Target, a winged-helix two-component transcriptional regulator from Chroococcales (possibly a single domain of it): MTTRQLFVKNNPIPLTMKEFELLKYLMSHPQKVLSREKILENVWGEGFQGESNVIEVYIRYLRIKIENEDHKRLIHTVRGVGYVLREG

Starting nanobody: QVQLQESGGGLVQAGGSLRLSCAASGTIYNVLFMGWYRQAPGKERELVAGIFSNGRIIYADSVKSRFTISRDNAKNTVYLQMNSLKPEDTAVYYCAAFITGRSSRRYWGQGTQVTVSS

Predicted complex (target, then binder):
């Protein structure tokens, strides 16, 4: 078996705690559309009293950090339903 | 393009151990995550264990303390040591890598069957 150097660059992508928890939740449910309510409960906790748009803000932060500039989405918005992490 | 090759699956009695390997090949710029998912028949694919680029390790609650994930950067390989196996661990185990940078995407291996008999 021939193995090339596959981890040519291993600079960590800096994620805040909340960004990490959001990404972890999305990655834990591959190809499943997760509702805004489910995301809020599982990432921010039941009874969260903050701004209703917090999810959209953090989705944007993640997109900036993990999606390429060619507009190929990994985190997809499903209007009226929620978000899904998928590729292929 | 990245390819992931799993190995190490098989049939084992409850209480036994298996070690899965996942070797990555191809052109890789920046690895955010490498890890393992599993899917039993009729069930959704679930995250089992993973290593993030910053060194953080995560485990599903159901496998915590029984499974250990590790990484050998020199071989571009991640391993899953599975101890104290139970029949409910029976599934196809998939290696996954989340590569970012020039073309961000998640890659999957073809899967390796793990069957735990009671």
């Amino acid at each position: 078996m021939t193995t090339r150097q596959l981890f040519v660059k291993n600079n960590p992508i800096p994620l805040t705690m909340k960004e990490f928890e959001l990404l972890k939740y999305l990655m834990s449910h591959p190809q499943k559309v997760l509702s805004r309510e489910k995301i809020l409960e599982n990432v921010w906790g039941e009874g969260f009293q903050g701004e209703s748009n917090v999810i959209e803000v953090y989705i944007r932060y993640l997109r900036i950090k993990i999606e390429n500039e060619d507009h190929k989405r990994l985190i997809h918005t499903v209007r009226g339903v929620g978000y899904v992490l998928r590729e292929g | 393009q990245v390819q992931l090759q799993e190995s190490g699956g098989g049939l084992v009695q409850a209480g036994g151990s298996l070690r899965l390997s996942c070797a990555a090949s191809g052109t890789i710029y920046n690895v955010l995550f490498m890890g393992w998912y599993r899917q039993a028949p009729g069930k959704e694919r679930e995250l089992v264990a993973g290593i993030f680029s910053n060194g953080r390790i995560i485990y599903a609650d159901s496998v915590k303390s029984r499974f250990t994930i590790s990484r050998d950067n020199a071989k571009n390989t991640v391993y899953l040591q599975m101890n104290s196996l139970k029949p409910e661990d029976t599934a196809v185990y998939y290696c996954a890598a989340f590569i970012t940078g020039r073309s961000s995407r998640r890659y999957w291996g073809q899967g390796t069957q793990v069957t735990v008999s009671s």

The site takes in the target's helical residues Phe20, Leu23, Lys24, Met27, Ser28 and Ile64 to Ile66, strand residue Leu85, and loops that include Pro12, Ile13, Asn68 and Leu74. Numbering is sequential along each chain, with no antibody scheme applied. All structures here are modeled, so read every effect on binding as a prediction. Substitutions are always in the nanobody, and each step is compared with the working design, the best so far.

We begin with Gly101→Arg/Arg105→Tyr in CDR3. The starting nanobody has no reliable placement on the target, so the old residues have no known partners. This pair is expected to leave the complex about unchanged. Moving a positive charge along the loop and adding a ring does not settle the placement, and the start remains the working design.

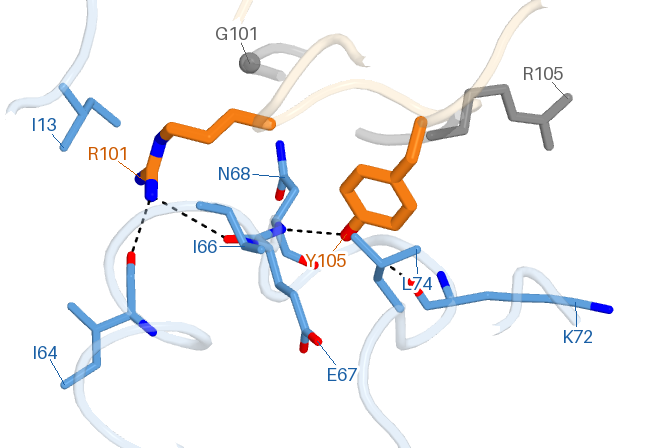
Gly101→Arg/Arg105→Tyr with target Ile64, Ile66, Asn68 and Leu74; old side chains are gray, new ones orange and target residues blue. Throughout, dashed lines are the polar contacts of just the one model drawn; the discussion ignores those that don't recur across predictions.

Thr27→Tyr/Gly101→Ser enlarges a CDR1 residue and replaces a flexible CDR3 glycine, neither with an established contact. If tested, it should come out level with the working design. The variant cannot be placed reliably either, and is set aside.

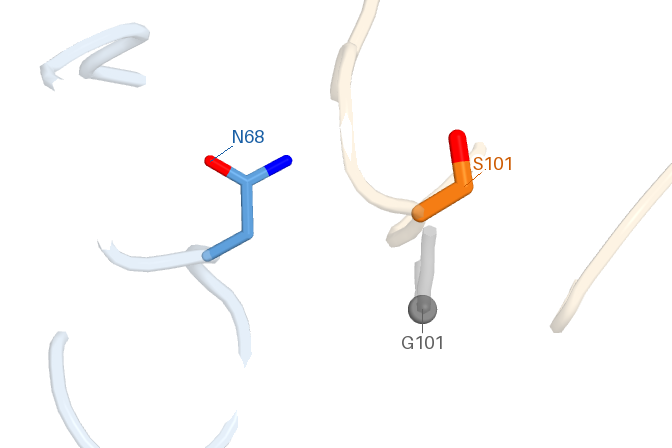
Gly101→Ser with target Asn68.

Ile28→Val/Leu32→Tyr/Gly101→Ser combines that serine with changes to two aliphatic CDR1 residues whose partners are unknown. Predicted recognition of the target is poorer. The serine was tolerated in the previous step, which points tentatively at CDR1, but there is no dependable structure to check.

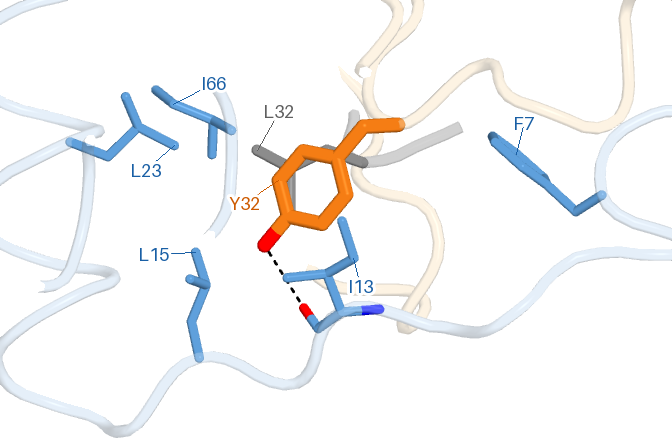
Leu32→Tyr with target Phe7, Ile13, Leu23 and Ile66.

Phe52→Asn/Arg56→Tyr/Arg105→Asp alters two CDR2 residues and reverses a CDR3 charge, again with no contacts to go on. In the model it appears to impair binding. The placement stays uncertain, so the lost phenylalanine cannot be separated from the shift toward negative charge.

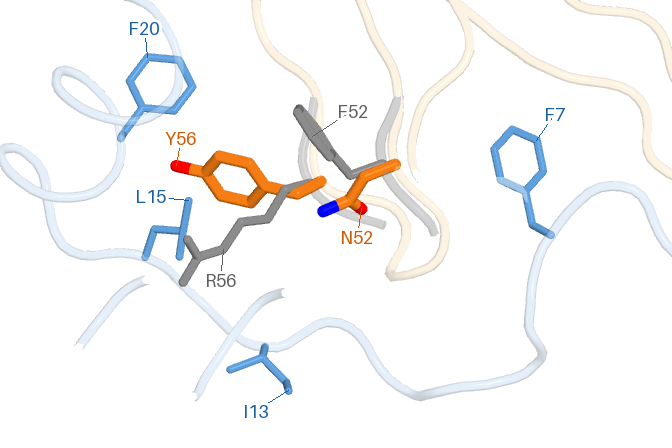
Phe52→Asn/Arg56→Tyr with target Phe7, Ile13, Leu15 and Phe20, the old binder overlaid on the new pose.

Phe33→Ile/Arg56→Leu/Gly101→Lys changes one unplaced residue in each CDR. This variant is predicted to bind less avidly than the working design. It gives up a flat ring in CDR1 and moves a charge from CDR2 to CDR3, but no trustworthy contacts say which matters.

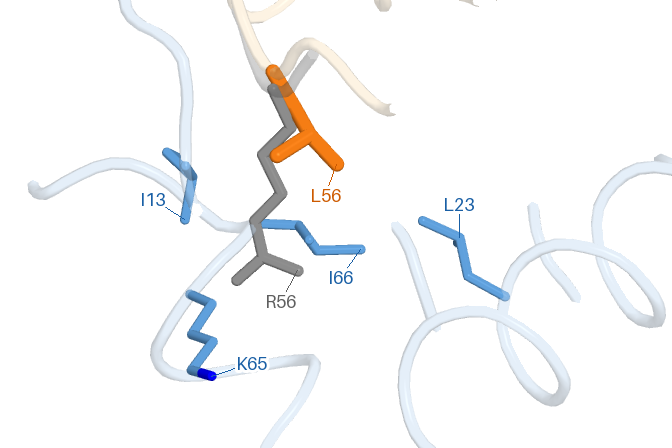
Arg56→Leu with target Ile13, Leu23, Lys65 and Ile66, the old binder overlaid on the new pose.

Leu32→Trp/Ser53→Tyr/Arg105→Asn puts large aromatics in CDR1 and CDR2 and a neutral amide in CDR3, at positions still without assigned partners. The set is expected to weaken the complex. Extra aromatic surface brings no defined interface here.

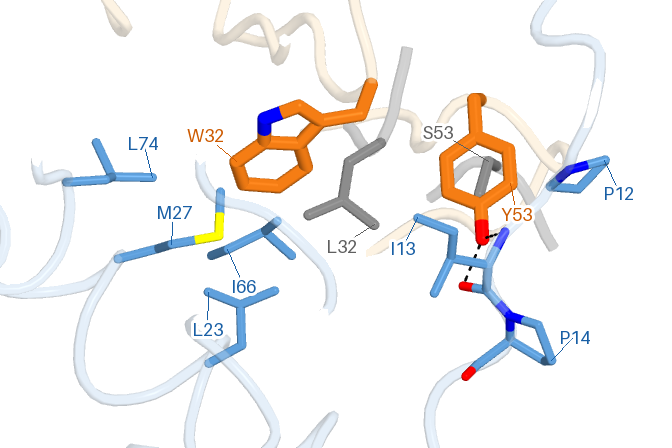
Leu32→Trp/Ser53→Tyr with target Pro12, Ile13, Leu23 and Met27.

Tyr29→Asn/Val31→Gly/Leu32→Trp/Phe98→Pro reworks CDR1 and the base of CDR3, whose contacts are likewise undefined. It is predicted to come out behind the working design. Glycine loosens a backbone and proline restricts it, so the loops may change shape, though the model is too uncertain to show that.

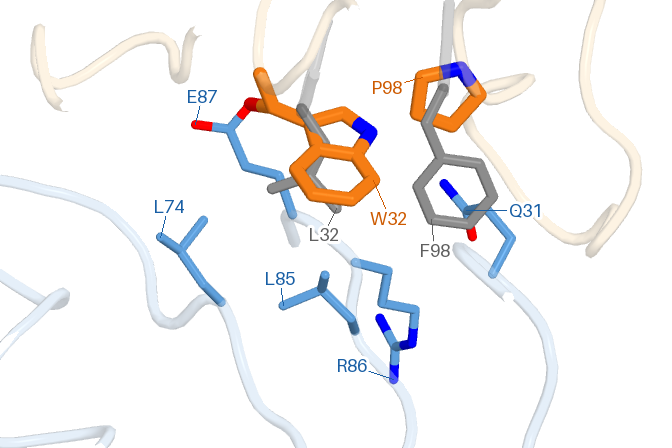
Leu32→Trp/Phe98→Pro with target Gln31, Leu74, Leu85 and Glu87, the old binder overlaid on the new pose.

Phe98→Tyr/Ser104→Glu adds a hydroxyl and a negative charge to CDR3, where neither old residue has a known partner. Modeled recognition of the target is poorer. No reliable interface emerges to explain the drop.

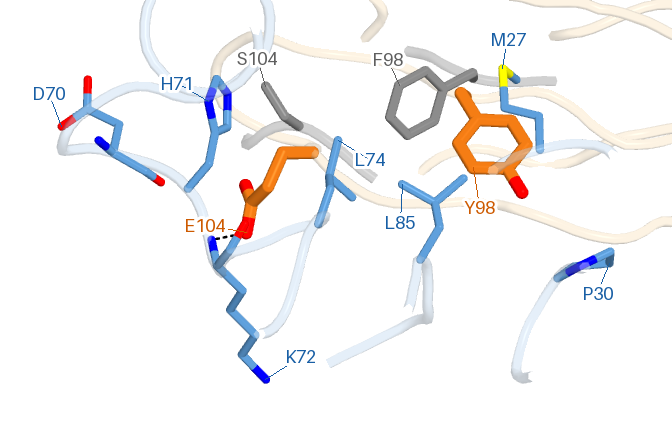
Phe98→Tyr/Ser104→Glu with target Met27, Asp70, Lys72 and Leu85.

Leu32→Gly/Thr100→Asn removes a CDR1 side chain and makes a CDR3 one more polar, both at unplaced positions. Computationally, it appears to impair binding. Every variant that replaces Leu32 has now fallen behind, which suggests the leucine is useful, although it has never been changed alone.

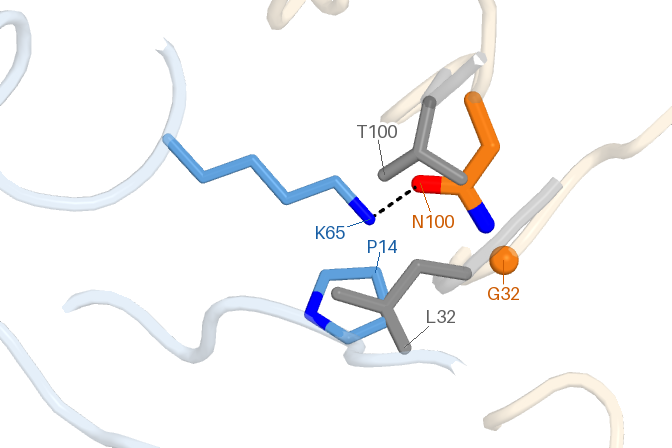
Leu32→Gly/Thr100→Asn with target Pro14 and Lys65, the old binder overlaid on the new pose.

Arg56→Val/Arg106→Tyr removes a positive charge from each of CDR2 and CDR3, neither with an identified partner. The variant is predicted to bind about as well as the working design. It too lacks a settled placement, so the tie says little about either arginine, and we still hold the starting sequence.

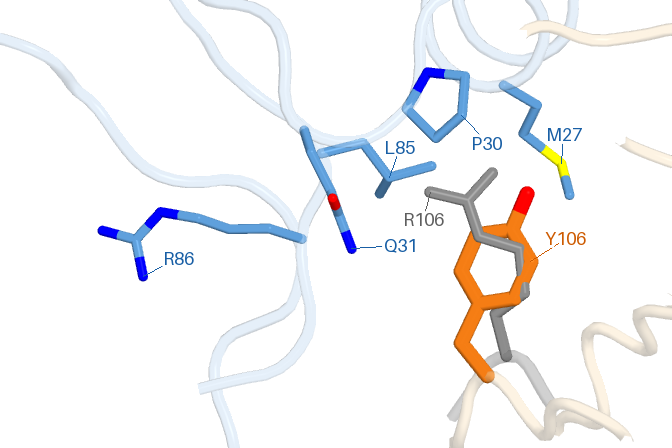
Arg106→Tyr with target Met27, Pro30, Gln31, Leu85 and Arg86.

Val31→Ile/Phe98→Tyr/Arg105→Tyr slightly enlarges a CDR1 residue and puts two tyrosines in CDR3, all at positions with no established contacts. It is expected to strengthen the complex, and it becomes the working design.

The nanobody now has a credible placement. Tyr98 rests on the target's Met27, Leu74 and Leu85. Tyr105 lies along Glu67, Asn68 and Lys72 to Leu74, hydrogen bonding to the backbone of Asn68 and Lys72, while Ile31 only grazes Lys9 and Asn10. Tyrosine plausibly suits this surface because its ring covers nonpolar atoms and its hydroxyl can reach exposed backbone. Each tyrosine appeared earlier in other company without a gain, so the credit belongs to the combination.

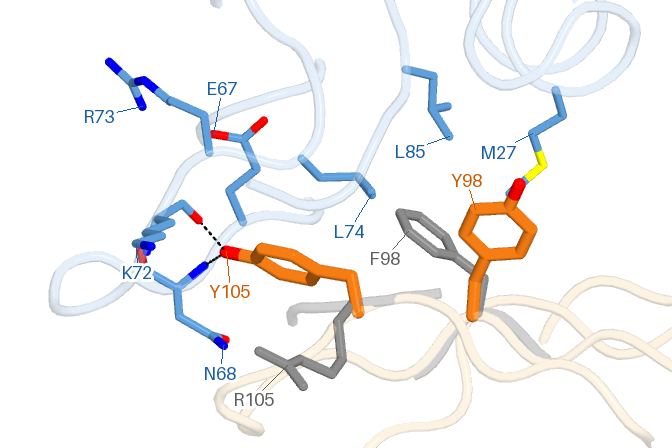
Phe98→Tyr/Arg105→Tyr with target Met27, Asn68, Lys72, Leu74 and Leu85.

Thr100→Tyr/Ser104→Ile enlarges two CDR3 residues: Thr100 sits against the target's Ile66, and Ser104 just brushes Glu87. If tested, it should come out far behind the working design. The reliable placement disappears. A likely reason is that a tyrosine cannot fit where the threonine sat, though the branched isoleucine could also distort the loop.

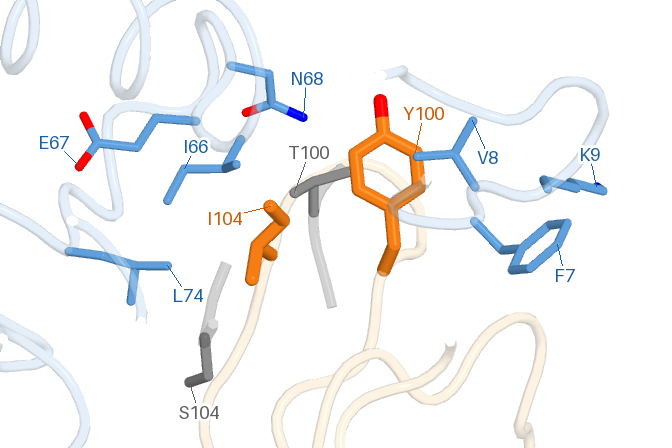
Thr100→Tyr/Ser104→Ile with target Phe7, Ile66, Asn68 and Leu74.

Ser53→Gln/Asn54→Asp/Thr100→Ala/Gly101→Arg spans CDR2 and CDR3. Ser53 hydrogen bonds to the backbone of the target's Ile13, and Asn54 skims Pro12, Ile13 and Leu15. Thr100 touches Ile66, and the Gly101 backbone bonds to Asn68. Predicted recognition is far better, and all four substitutions are carried forward.

The longer Gln53 reaches the backbone of both Asn11 and Ile13 and leans on Pro12. Asp54 has no lasting contact, and Ala100 still touches Ile66. Arg101 lies over Lys65 and Ile66, bonds to the backbone of Ile64 and pairs its own backbone with that of Ile66. Arginine suits such a helix end, where backbone carbonyls tend to be free. Elsewhere, nanobody Asn30 gains a backbone bond to Asn10 and Ser103 meets His71, while Leu32 leaves Leu23. The new backbone bonds probably drive the gain, but none is isolated, and Arg101 brought no gain in the opening step, so it may need these neighbors.

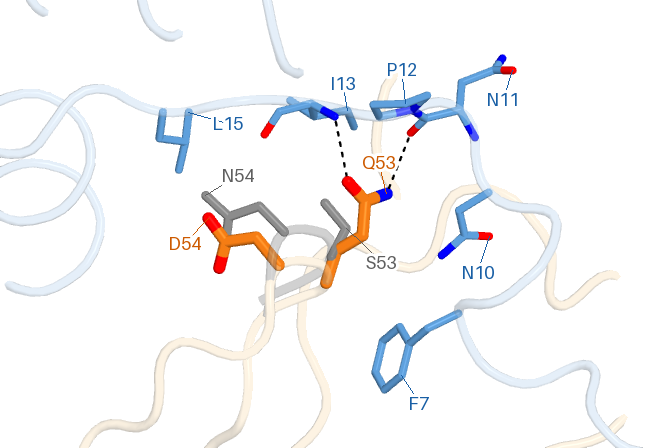
Ser53→Gln/Asn54→Asp with target Asn11, Pro12, Ile13 and Leu15.

Phe33→Leu/Phe52→Tyr changes two rings that meet the target's Met27, with Phe52 in CDR2 also covering Phe20 and Leu23. In the model it appears to impair binding severely, and the nanobody can no longer be placed with confidence. These substitutions look conservative, but leucine offers less surface and tyrosine may push a hydroxyl into a nonpolar patch. Either could be responsible.

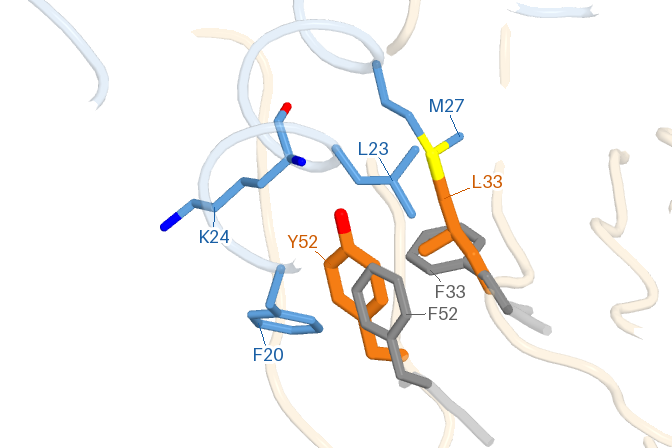
Phe33→Leu/Phe52→Tyr with target Phe20, Leu23, Lys24 and Met27.

Arg101→Ser/Tyr105→Phe alters the CDR3 residues that bond to the target backbone, Arg101 at Ile64 and Ile66 and Tyr105 at Asn68 and Lys72. The variant is predicted to bind far less avidly than the working design.

Ser101 makes only the backbone bond to Asn68 that glycine made. Phe105 covers much the same surface as tyrosine, but without its hydrogen bonds. Nanobody Asn30 and Ile31 also let go of Asn10, and Ser103 of His71. I infer that packing alone is not enough along this loop, though the two losses cannot be weighed separately.

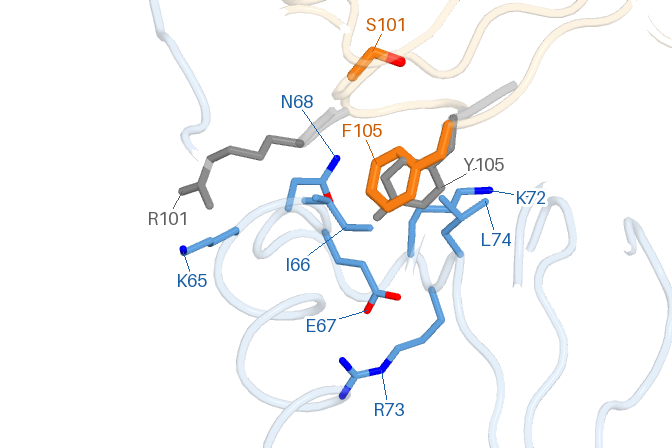
Arg101→Ser/Tyr105→Phe with target Lys65, Ile66, Asn68, Lys72 and Leu74.

Phe52→Leu/Arg56→Ser/Arg102→Gln again involves the ring on the target's Phe20, Leu23 and Met27. Arg56 rests on Phe20 and bonds to the Leu15 backbone, while Arg102 only grazes Asn68. The set is expected to weaken the complex greatly.

Leu52 now touches Lys24 instead, Ser56 hardly reaches that lysine, and Gln102 stays marginal. The nanobody seems to slide: Asp54 meets Phe20 and Ile58 meets Met27 and Ser28, while framework Tyr37 loses its bond to Met27 and CDR1 its bonds to Asn10. The smaller CDR2 side chains probably cannot hold the helix face in the same register.

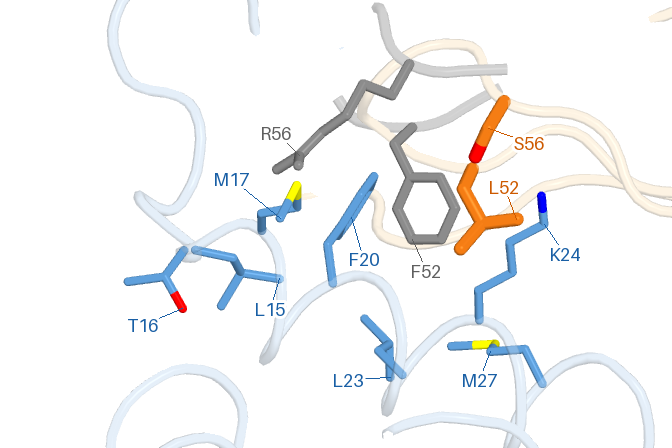
Phe52→Leu/Arg56→Ser with target Leu15, Phe20, Leu23, Lys24 and Met27.

Ile28→Ala/Ile51→Val/Arg102→Tyr trims two isoleucines, in CDR1 and CDR2, that have no lasting target contact, and replaces the arginine that grazes Asn68. It is predicted to come out behind the working design.

Ala28 picks up the target's Leu6, Val51 still touches nothing steadily, and Tyr102 remains peripheral. Bonds from Asn30 to Asn10 and from Gln53 to Asn11 go, as does the Ser103 contact with His71. The substituted residues' own contacts don't explain the result; the isoleucines may support the loops from within.

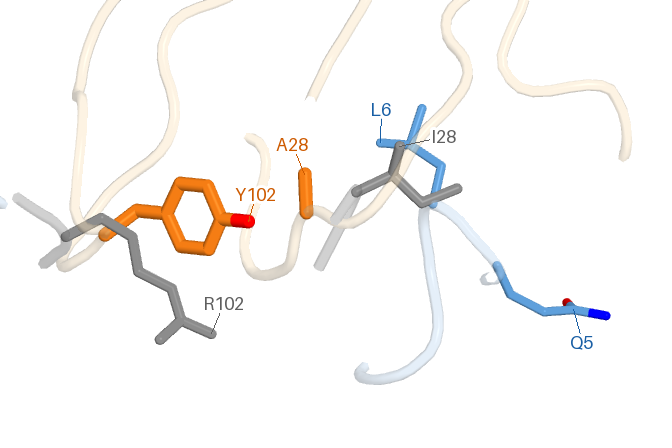
Ile28→Ala/Arg102→Tyr with target Gln5 and Leu6.

Ser104→Pro/Arg106→Ile flanks Tyr105 in CDR3. Ser104 brushes the target's Glu87, and Arg106 makes only glancing contact with Pro30, Gln31 and Leu85 to Glu87. Modeled recognition is better, and both substitutions are kept.

Ile106 packs against Leu74 and bonds through its backbone to Glu87, so a loosely engaged charge gives way to a nonpolar contact. Pro104 hardly touches the target but may stiffen the loop. Ala100 gains Ile13, and Ser103 gains Lys72. The bonds from CDR1 to Asn10 and from Gln53 to Asn11 vanish despite the improvement, so they look dispensable.

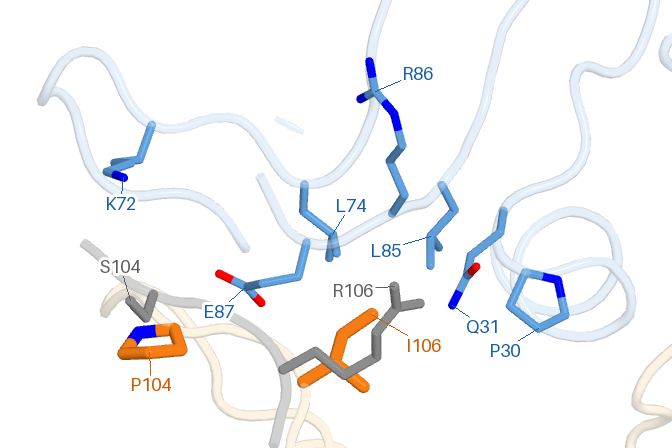
Ser104→Pro/Arg106→Ile with target Pro30, Lys72, Leu74, Leu85 and Glu87.

The best design overall carries Val31→Ile/Ser53→Gln/Asn54→Asp/Phe98→Tyr/Thr100→Ala/Gly101→Arg/Ser104→Pro/Arg105→Tyr/Arg106→Ile. It has a confidently modeled interface and is predicted to bind far better than the start.

Its sequence: QVQLQESGGGLVQAGGSLRLSCAASGTIYNILFMGWYRQAPGKERELVAGIFQDGRIIYADSVKSRFTISRDNAKNTVYLQMNSLKPEDTAVYYCAAYIARRSPYIYWGQGTQVTVSS

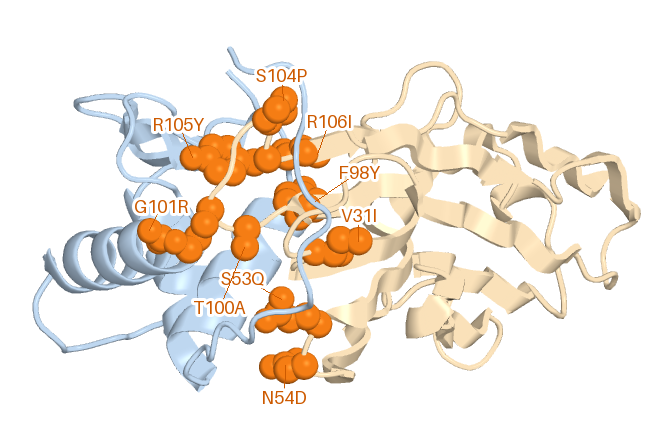
The whole final complex, with the target pale blue, the nanobody pale orange and side chains that differ from the start as orange spheres.

The predictions favor aromatic cover for the target's nonpolar patch: Phe52 over Phe20, Leu23 and Met27, Phe33 on Met27, and Tyr98 on Met27 and Leu85. Aliphatic side chains fill in nearby, with Leu32 on Ile66 and Ile106 on Leu74. The framework contributes too, through Tyr37 bonding to the Met27 backbone and Glu44 forming a salt bridge with Lys32.

Around that core, they favor side chains long enough to hydrogen bond to the target's backbone: Gln53 to Ile13, Arg56 to Leu15, Arg101 to Ile64 and Glu67, and Tyr105 to Asn68 and Lys72. Nanobody position 100 appears to prefer something small, and position 104 accepts proline.

The models argue against replacing Leu32, Phe33 or Phe52, adding bulk at 100, shortening Arg56 or Arg101 once they engage the target, and removing the Tyr105 hydroxyl. Each of these was tried alongside other substitutions, so the position-by-position advice remains an inference.